# A nanobody against a jujube Bet v I/Major latex protein

The target is a Bet v I/Major latex protein domain-containing protein from Ziziphus jujuba.

Target sequence: MEVYKYEDYVHIPNICPHKFFKAYCKNHGGITKRVGSRHVENLKGSGGVGTVRKIRWQNGGRLCHETHTITTIDEVKLTYCYTVSESHVLTGRVERASYETTFSPHAGGVRIKKVARYHHDGVETIEVLAKAHIQEIFEHYHSVGHHLRQNPDDY

Starting nanobody, numbered sequentially along the chain: QVQLQESGGGLEQPGGSLRLSCATSGVTGFILAIGWYRQAPGKQRELVATFFASKSIKYADFVEGRFTISRDNAKNTVYLQMNGLRPEDTAVYYCHAAVLDSRTGGFEEYWGQGTQVTVSS

Here is the predicted structure of the unmutated complex.
């Protein structure tokens, strides 16, 4: 069992970090049907640590999905951590993945830092898999940012 | 149905150049990443360079600025320009694509058959 660590960040303009963090937490809380065209359902829990969430979306006719377990919510550090048990990218390739997502101010918007750890059994393409997956997630964050700018009262 | 066809391999002298091509066909989804791996005799296959859908590029450390990956979207072809070739670059070079299948949402990986690059000592 090997662990591949990948770290990257994205900047989302003109959104307060607290606002994005709250949207991120609630989108995974299961009561909001869509933010950035994603459907979020709580399978266990009500949005706190230990909550299990199923997230589904379509992207150009593609059915995408992930199942998350929340491991940390830190409102002071604006940090949200979770593990992934099922994913349209990871299942069948990676045993486990864990993510730490931190939100901080940057140039009038939010900098989102993502630290990922992939537990795999010798996947030769793990570096490409990790970067491709995280870049897809960052495209979703741009969509959330667009939604929040268009809907200033939602969070 | 996705097919990756490599070409451009051959025999070269140290310090020489080669350009590898990978033609893609039959893609029924979204290419998340496309690039090159290599496998030298007795070694594990290793990343050389990858072009991501975001337009970012990753090169392996051993490339040391000698190789350049590029795309020609009109020809559905990815290139690896290899300059400053060394005997250590002798390997089979494989095209690799990571694709998000439009019907299943599943992540799929495809490999070409490989093209031999040999750099004389």

All structures and binding outcomes here are computational predictions, and none has been measured.

## CDR2 and the target helix

Trial 1 makes three mutations in the binder's CDR2: F52→V, S54→P and S56→L. F52 rests against V128, K131 and A132 on a target helix. Both serines hydrogen bond to target Q135, and S56 also to K131. The combination is predicted to be strongly deleterious. V52 no longer reaches V128, while P54 and L56 make only packing contacts, with target E139 and K131 respectively. Reduced helix coverage and lost hydrogen bonds may both contribute.

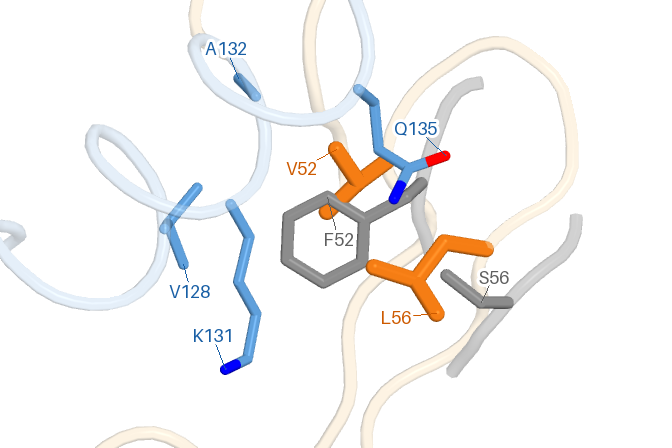
F52→V and S56→L near target V128, K131, A132 and Q135, with old side chains gray, new ones orange and target residues blue. Only one of the repeated predictions is pictured each time, with dashes for its possible hydrogen bonds; only those that persist from model to model count as bonds in the text.

Trial 2 returns to the starting design with T50→K, S56→D and S102→D. Binder T50 lies against target V128, S56 bonds to K131 and Q135, and S102 in CDR3 grazes R62. The variant is expected to be a much weaker binder. It has no reliable modelled pose, so its contacts are unknown, though a long, charged lysine may fit poorly beside the nonpolar V128.

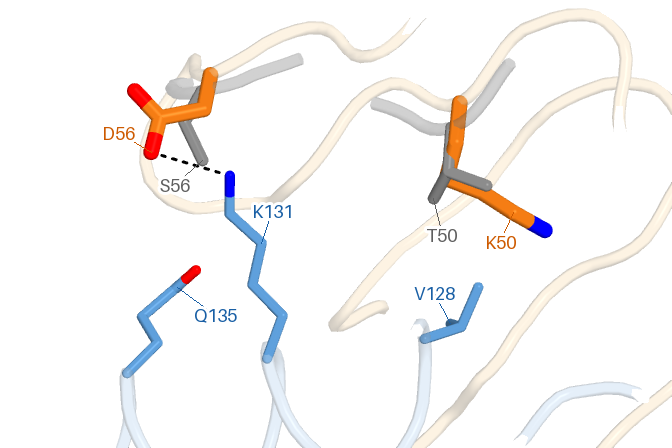
T50→K and S56→D near target V128, K131 and Q135.

Trial 3 changes the same T50 and S56, along with I57, which brushes target K131. The mutations are T50→R, S56→N and I57→N. Together they are predicted to destabilize the complex severely, and again the pose is uncertain. Both large cations tried at position 50 accompany poor outcomes, suggesting a tight site, but neither is tested alone.

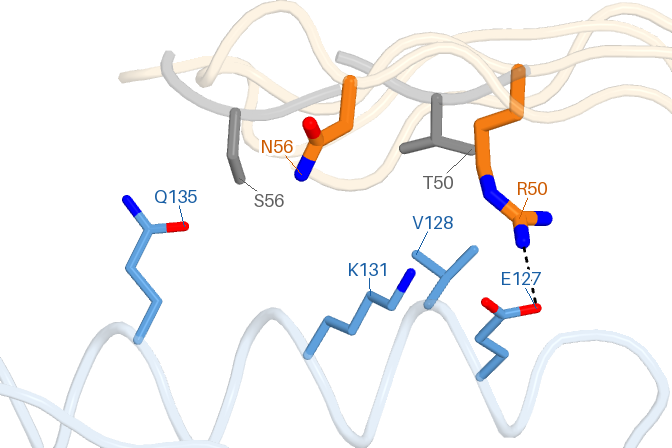
T50→R and S56→N near target E127, V128, K131 and Q135.

Trial 4 tests K58→T alone, replacing a CDR2 lysine that forms a salt bridge with target E127. This is expected to enhance affinity. T58 hydrogen bonds to target K131, and binder L47 now packs against E127. An exposed salt bridge can be worth little, and threonine may also relieve repulsion from K131. The variant becomes the current lead.

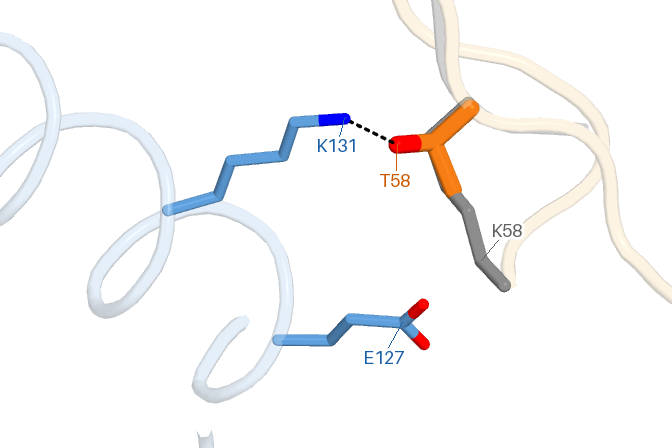
K58→T near target E127 and K131.

## CDR3 and CDR2 across the loops and helix

Trial 5 shortens a CDR3 side chain with E109→D. The glutamate pairs with R93 and hydrogen bonds to T125, both in target loops. The mutation is predicted to be neutral and is not kept. Aspartate retains both interactions and packs against T125, so either acid seems able to reach these partners.

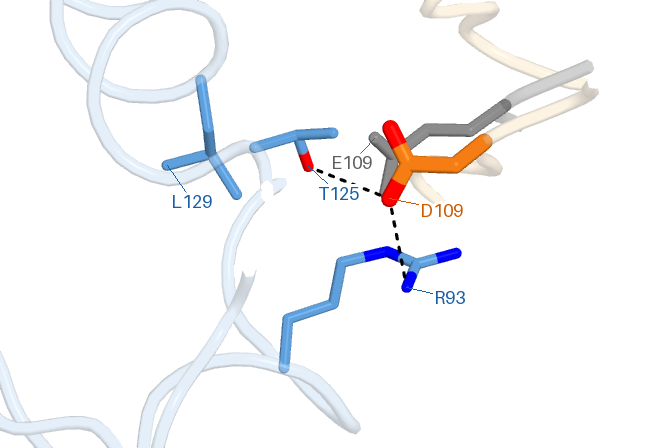
E109→D near target R93, T125 and L129.

Trial 6 combines F52→D, S54→A and F107→W. In the current lead, F52 covers target V128, K131, A132 and Q135, and S54 bonds to Q135. F107 in CDR3 contacts target V89, R93 and L129, with its backbone bonded to H88 and R93. A large reduction in affinity is expected, and no dependable pose emerges. Placing a carboxylate on the helix's nonpolar patch is a plausible cost, but the three effects cannot be separated.

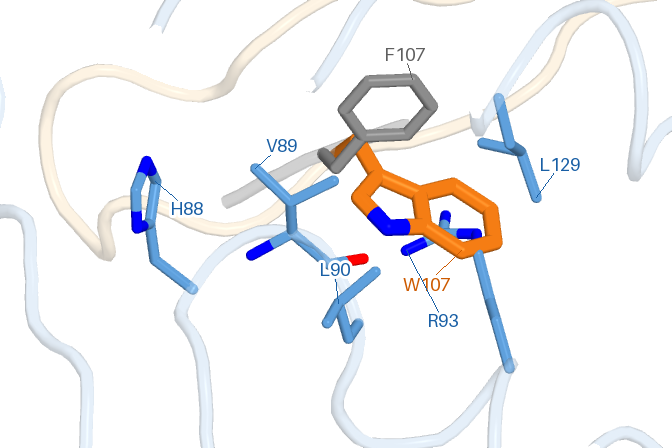
F107→W near target H88, V89, L90, R93 and L129, with the variant laid onto the earlier design's pose.

Trial 7 introduces S56→K, I57→P and G106→D. S56 bonds to target Q135, while I57 and G106 lightly touch target K131 and H88 respectively. The set is predicted to be highly deleterious. K56 and P57 make no consistent target contact, and D106 still only skims H88. Binder F52 also loses Q135, and T58 its bond to K131, perhaps because proline distorts the CDR2 backbone.

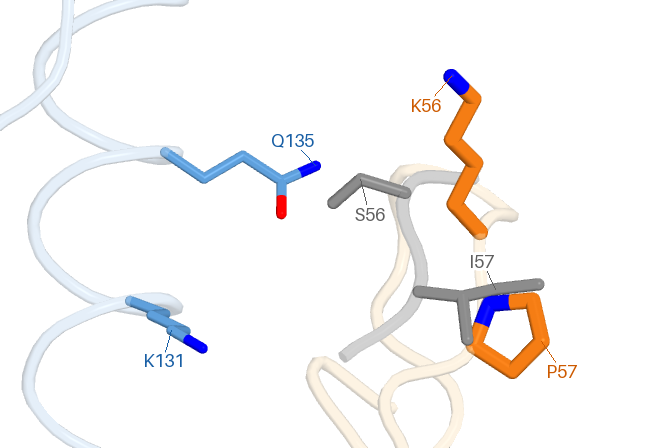
S56→K and I57→P near target K131 and Q135.

Trial 8 makes the single mutation G106→R, at the glycine that brushes target H88. Affinity is expected to stay about the same, and the current lead stands. Arginine engages H88 no more than glycine does, suggesting that its side chain points largely into solvent.

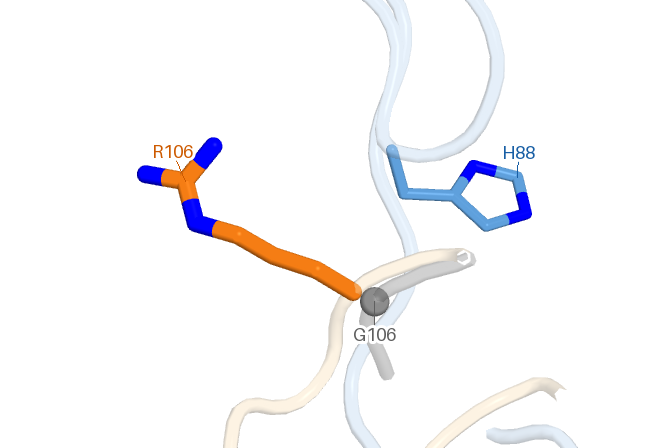
G106→R near target H88.

Trial 9 applies F52→W, H96→A and F107→G. F52 covers the target helix, H96 in CDR3 rests on target T125, and F107 spans V89, R93 and L129. The result is expected to be a far weaker binder, and its pose cannot be trusted. Tryptophan may crowd the helix while alanine and glycine leave gaps, but none is tested separately.

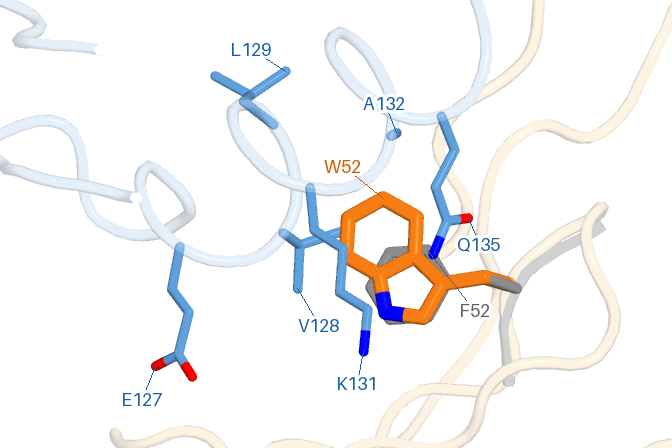
F52→W near target E127, V128, L129, K131, A132 and Q135, with the variant laid onto the earlier design's pose.

Trial 10 brings together F52→I, S102→T and G106→P. Beside F52's broad helix contact, the other two residues are peripheral: S102 skims target G61 and R62, and G106 skims H88. These mutations are predicted to destabilize the complex. I52 keeps V128, K131 and A132 but misses Q135, and binder S54 and S56 both lose their bonds to Q135. T102 and P106 remain marginal. The phenylalanine ring may help seat CDR2, although P106 could also alter CDR3.

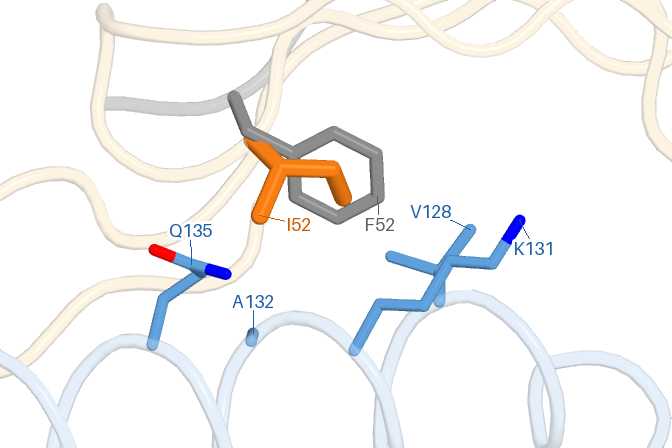
F52→I near target V128, K131, A132 and Q135.

## CDR1 and the rest of the binding face

Trial 11 pairs L32→R in CDR1 with A98→L in CDR3. L32 only grazes target A132, and A98 has no consistent target contact. The pair is predicted to be beneficial. R32 forms salt bridges with target E136 and E139, and L98 packs against L129. Binder F107 also gains contact with A132, and E109 with T125. Charge pairing and added nonpolar packing may both help, and both mutations enter the current lead.

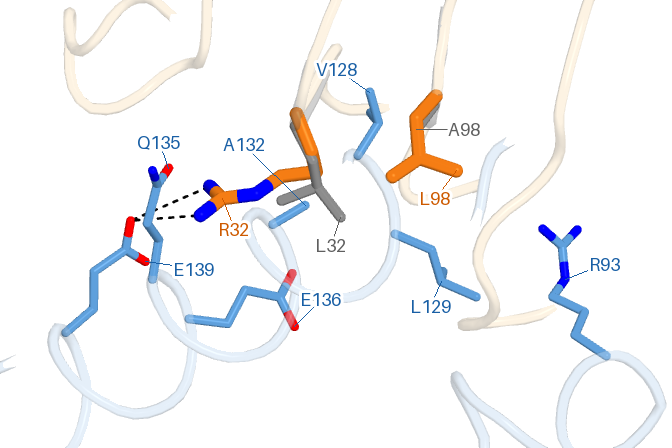
L32→R and A98→L near target R93, V128, L129, A132, Q135, E136 and E139.

Trial 12 tests T58→P with G105→A. T58 hydrogen bonds to target K131, and G105 in CDR3 lightly touches R62, C64 and H88. The mutations are expected to reduce affinity. P58 lacks the hydroxyl for that bond, and A105 stays peripheral. Despite some new packing elsewhere, binder F107 loses its backbone bond to R93 and its contact with A132. The lost K131 bond, a shifted CDR3, or both could be responsible.

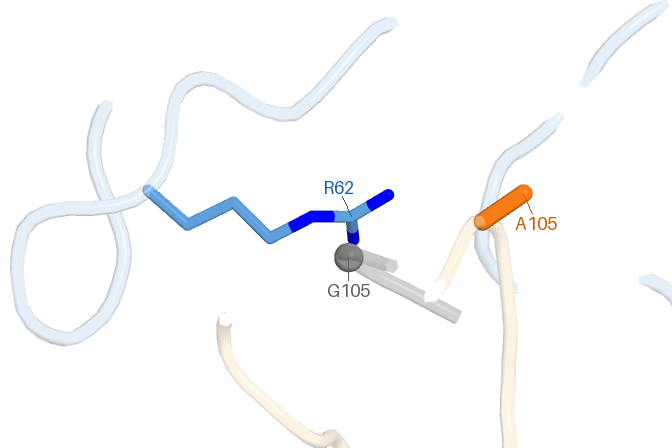
G105→A near target R62, with the old binder laid onto the new pose.

Trial 13 enlarges two binder residues with S54→T and L98→F. S54 bonds to target Q135, and L98 lies against L129. The pair is predicted to be neutral and is not carried forward. T54 keeps the bond, and F98 extends its packing to target T125 and V128. However, binder E109 loses its salt bridge to R93 and its packing on T125, which may offset the gain.

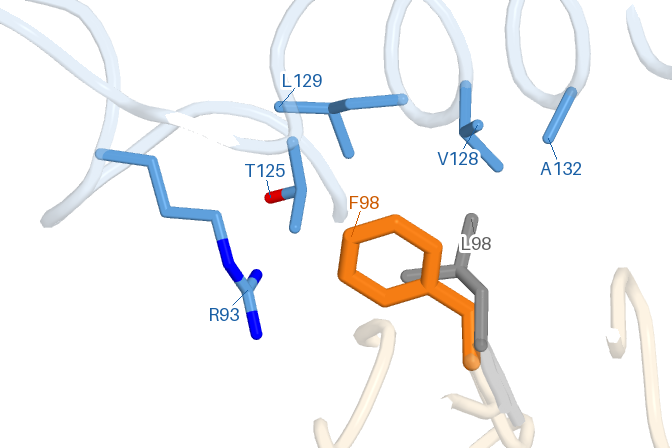
L98→F near target R93, T125, V128, L129 and A132.

Trial 14 combines F30→R, D101→S and E109→D. Neither F30 in CDR1 nor D101 in CDR3 contacts the target consistently, whereas E109 engages R93 and T125. This set is predicted to stabilize the complex. R30 forms a salt bridge with target E136, S101 makes a backbone hydrogen bond to N59, and D109 preserves the links to R93 and T125. Since E109→D alone was predicted to be neutral, the gain more likely comes from position 30, 101 or both. All three mutations join the current lead.

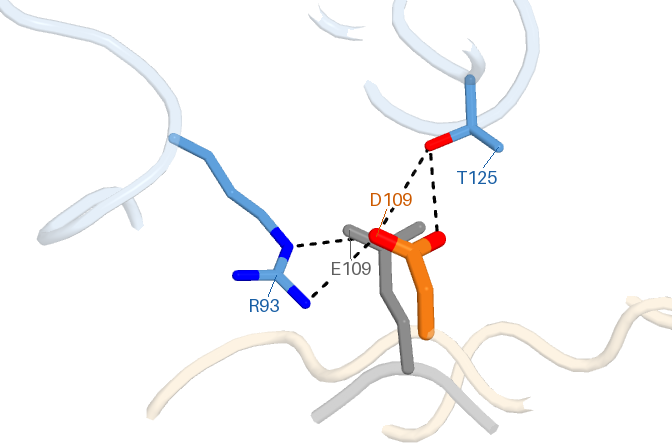
E109→D near target R93 and T125.

Trial 15 makes S56→R, T104→V and F107→N. S56 bonds to target Q135, and T104 in CDR3 makes backbone bonds to R62 and H88. F107 now packs against target V89, L129, A132 and H133, with backbone bonds to V89 and R93. The net effect is predicted to be neutral, so the current lead stays. R56 packs against Q135 and pairs with target D8, while V104 only brushes R62. N107 loses the ring's packing but still hydrogen bonds to V89 and R93. Binder R32 loses its bridge to E139, and R30 gains a bond to N59. New polar contacts may balance the losses.

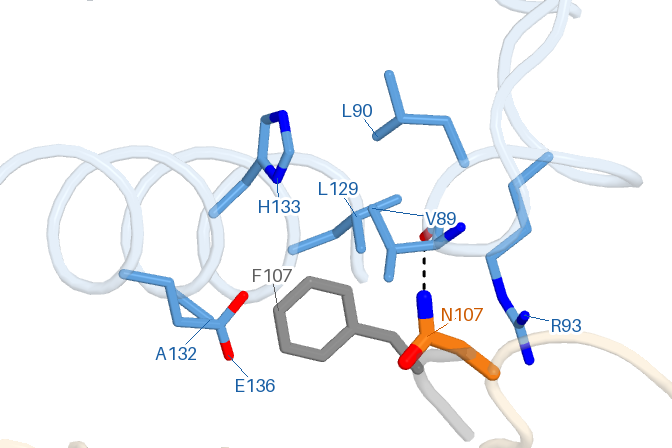
F107→N near target V89, L90, R93, L129, A132, H133 and E136.

Trial 16 introduces R32→T, S56→L and E108→Q. R32 pairs with target E136 and E139, S56 bonds to Q135, and E108 in CDR3 grazes R93. Little change in affinity is expected, and the mutations are not kept. T32 and L56 retain only packing, with E136 and Q135 respectively, and Q108 remains marginal. Binder T58 also loses its bond to K131. The contacts do not readily explain this tolerance, though R30 may supply enough positive charge near E136.

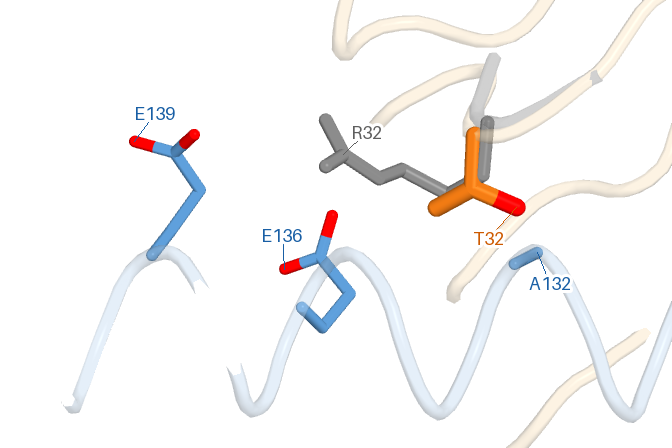
R32→T near target A132, E136 and E139.

## What the predictions favor

The best design is the current lead from trial 14, carrying F30→R, L32→R, K58→T, A98→L, D101→S and E109→D. It has a confidently modelled interface and is expected to be a much stronger binder than the starting nanobody.

Final sequence: QVQLQESGGGLEQPGGSLRLSCATSGVTGRIRAIGWYRQAPGKQRELVATFFASKSITYADFVEGRFTISRDNAKNTVYLQMNGLRPEDTAVYYCHALVLSSRTGGFEDYWGQGTQVTVSS

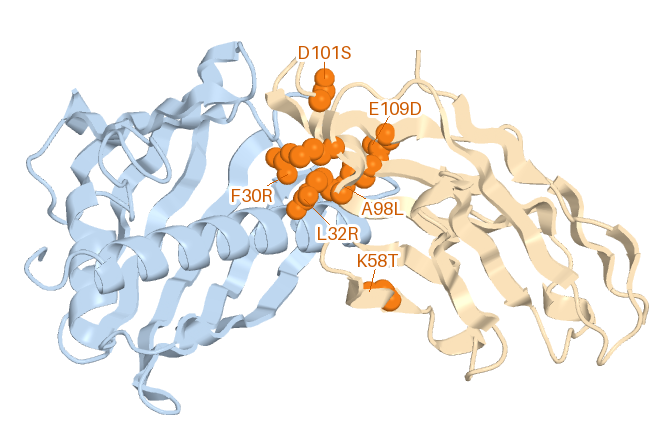
The whole final complex, with the target pale blue, the binder pale orange and side chains that differ from the start as orange spheres.

The predictions favor covering the target helix around V128, L129 and A132 with F52, a compact T50, and leucine or phenylalanine at binder position 98. Small hydroxyl side chains suit position 54, facing target Q135, and position 58, facing K131. Position 56 is more permissive.

At the edges, the models favor arginine in CDR1 near target E136 and E139, though R32 appears replaceable with R30 present. Either acid at binder position 109 serves target R93 and T125. F107 combines packing with hydrogen bonds to the target loop at V89 and R93, and asparagine, which also bonds there, is tolerated in one combination. Framework residues Y37, R45, L47 and W111 cover the stretch from target E124 to V128, but are never varied.

The changes to avoid are replacing F52, putting large cations at position 50, and introducing proline into CDR2. Each appears only in variants predicted to bind more weakly, but always alongside other mutations, so these cautions remain inferences.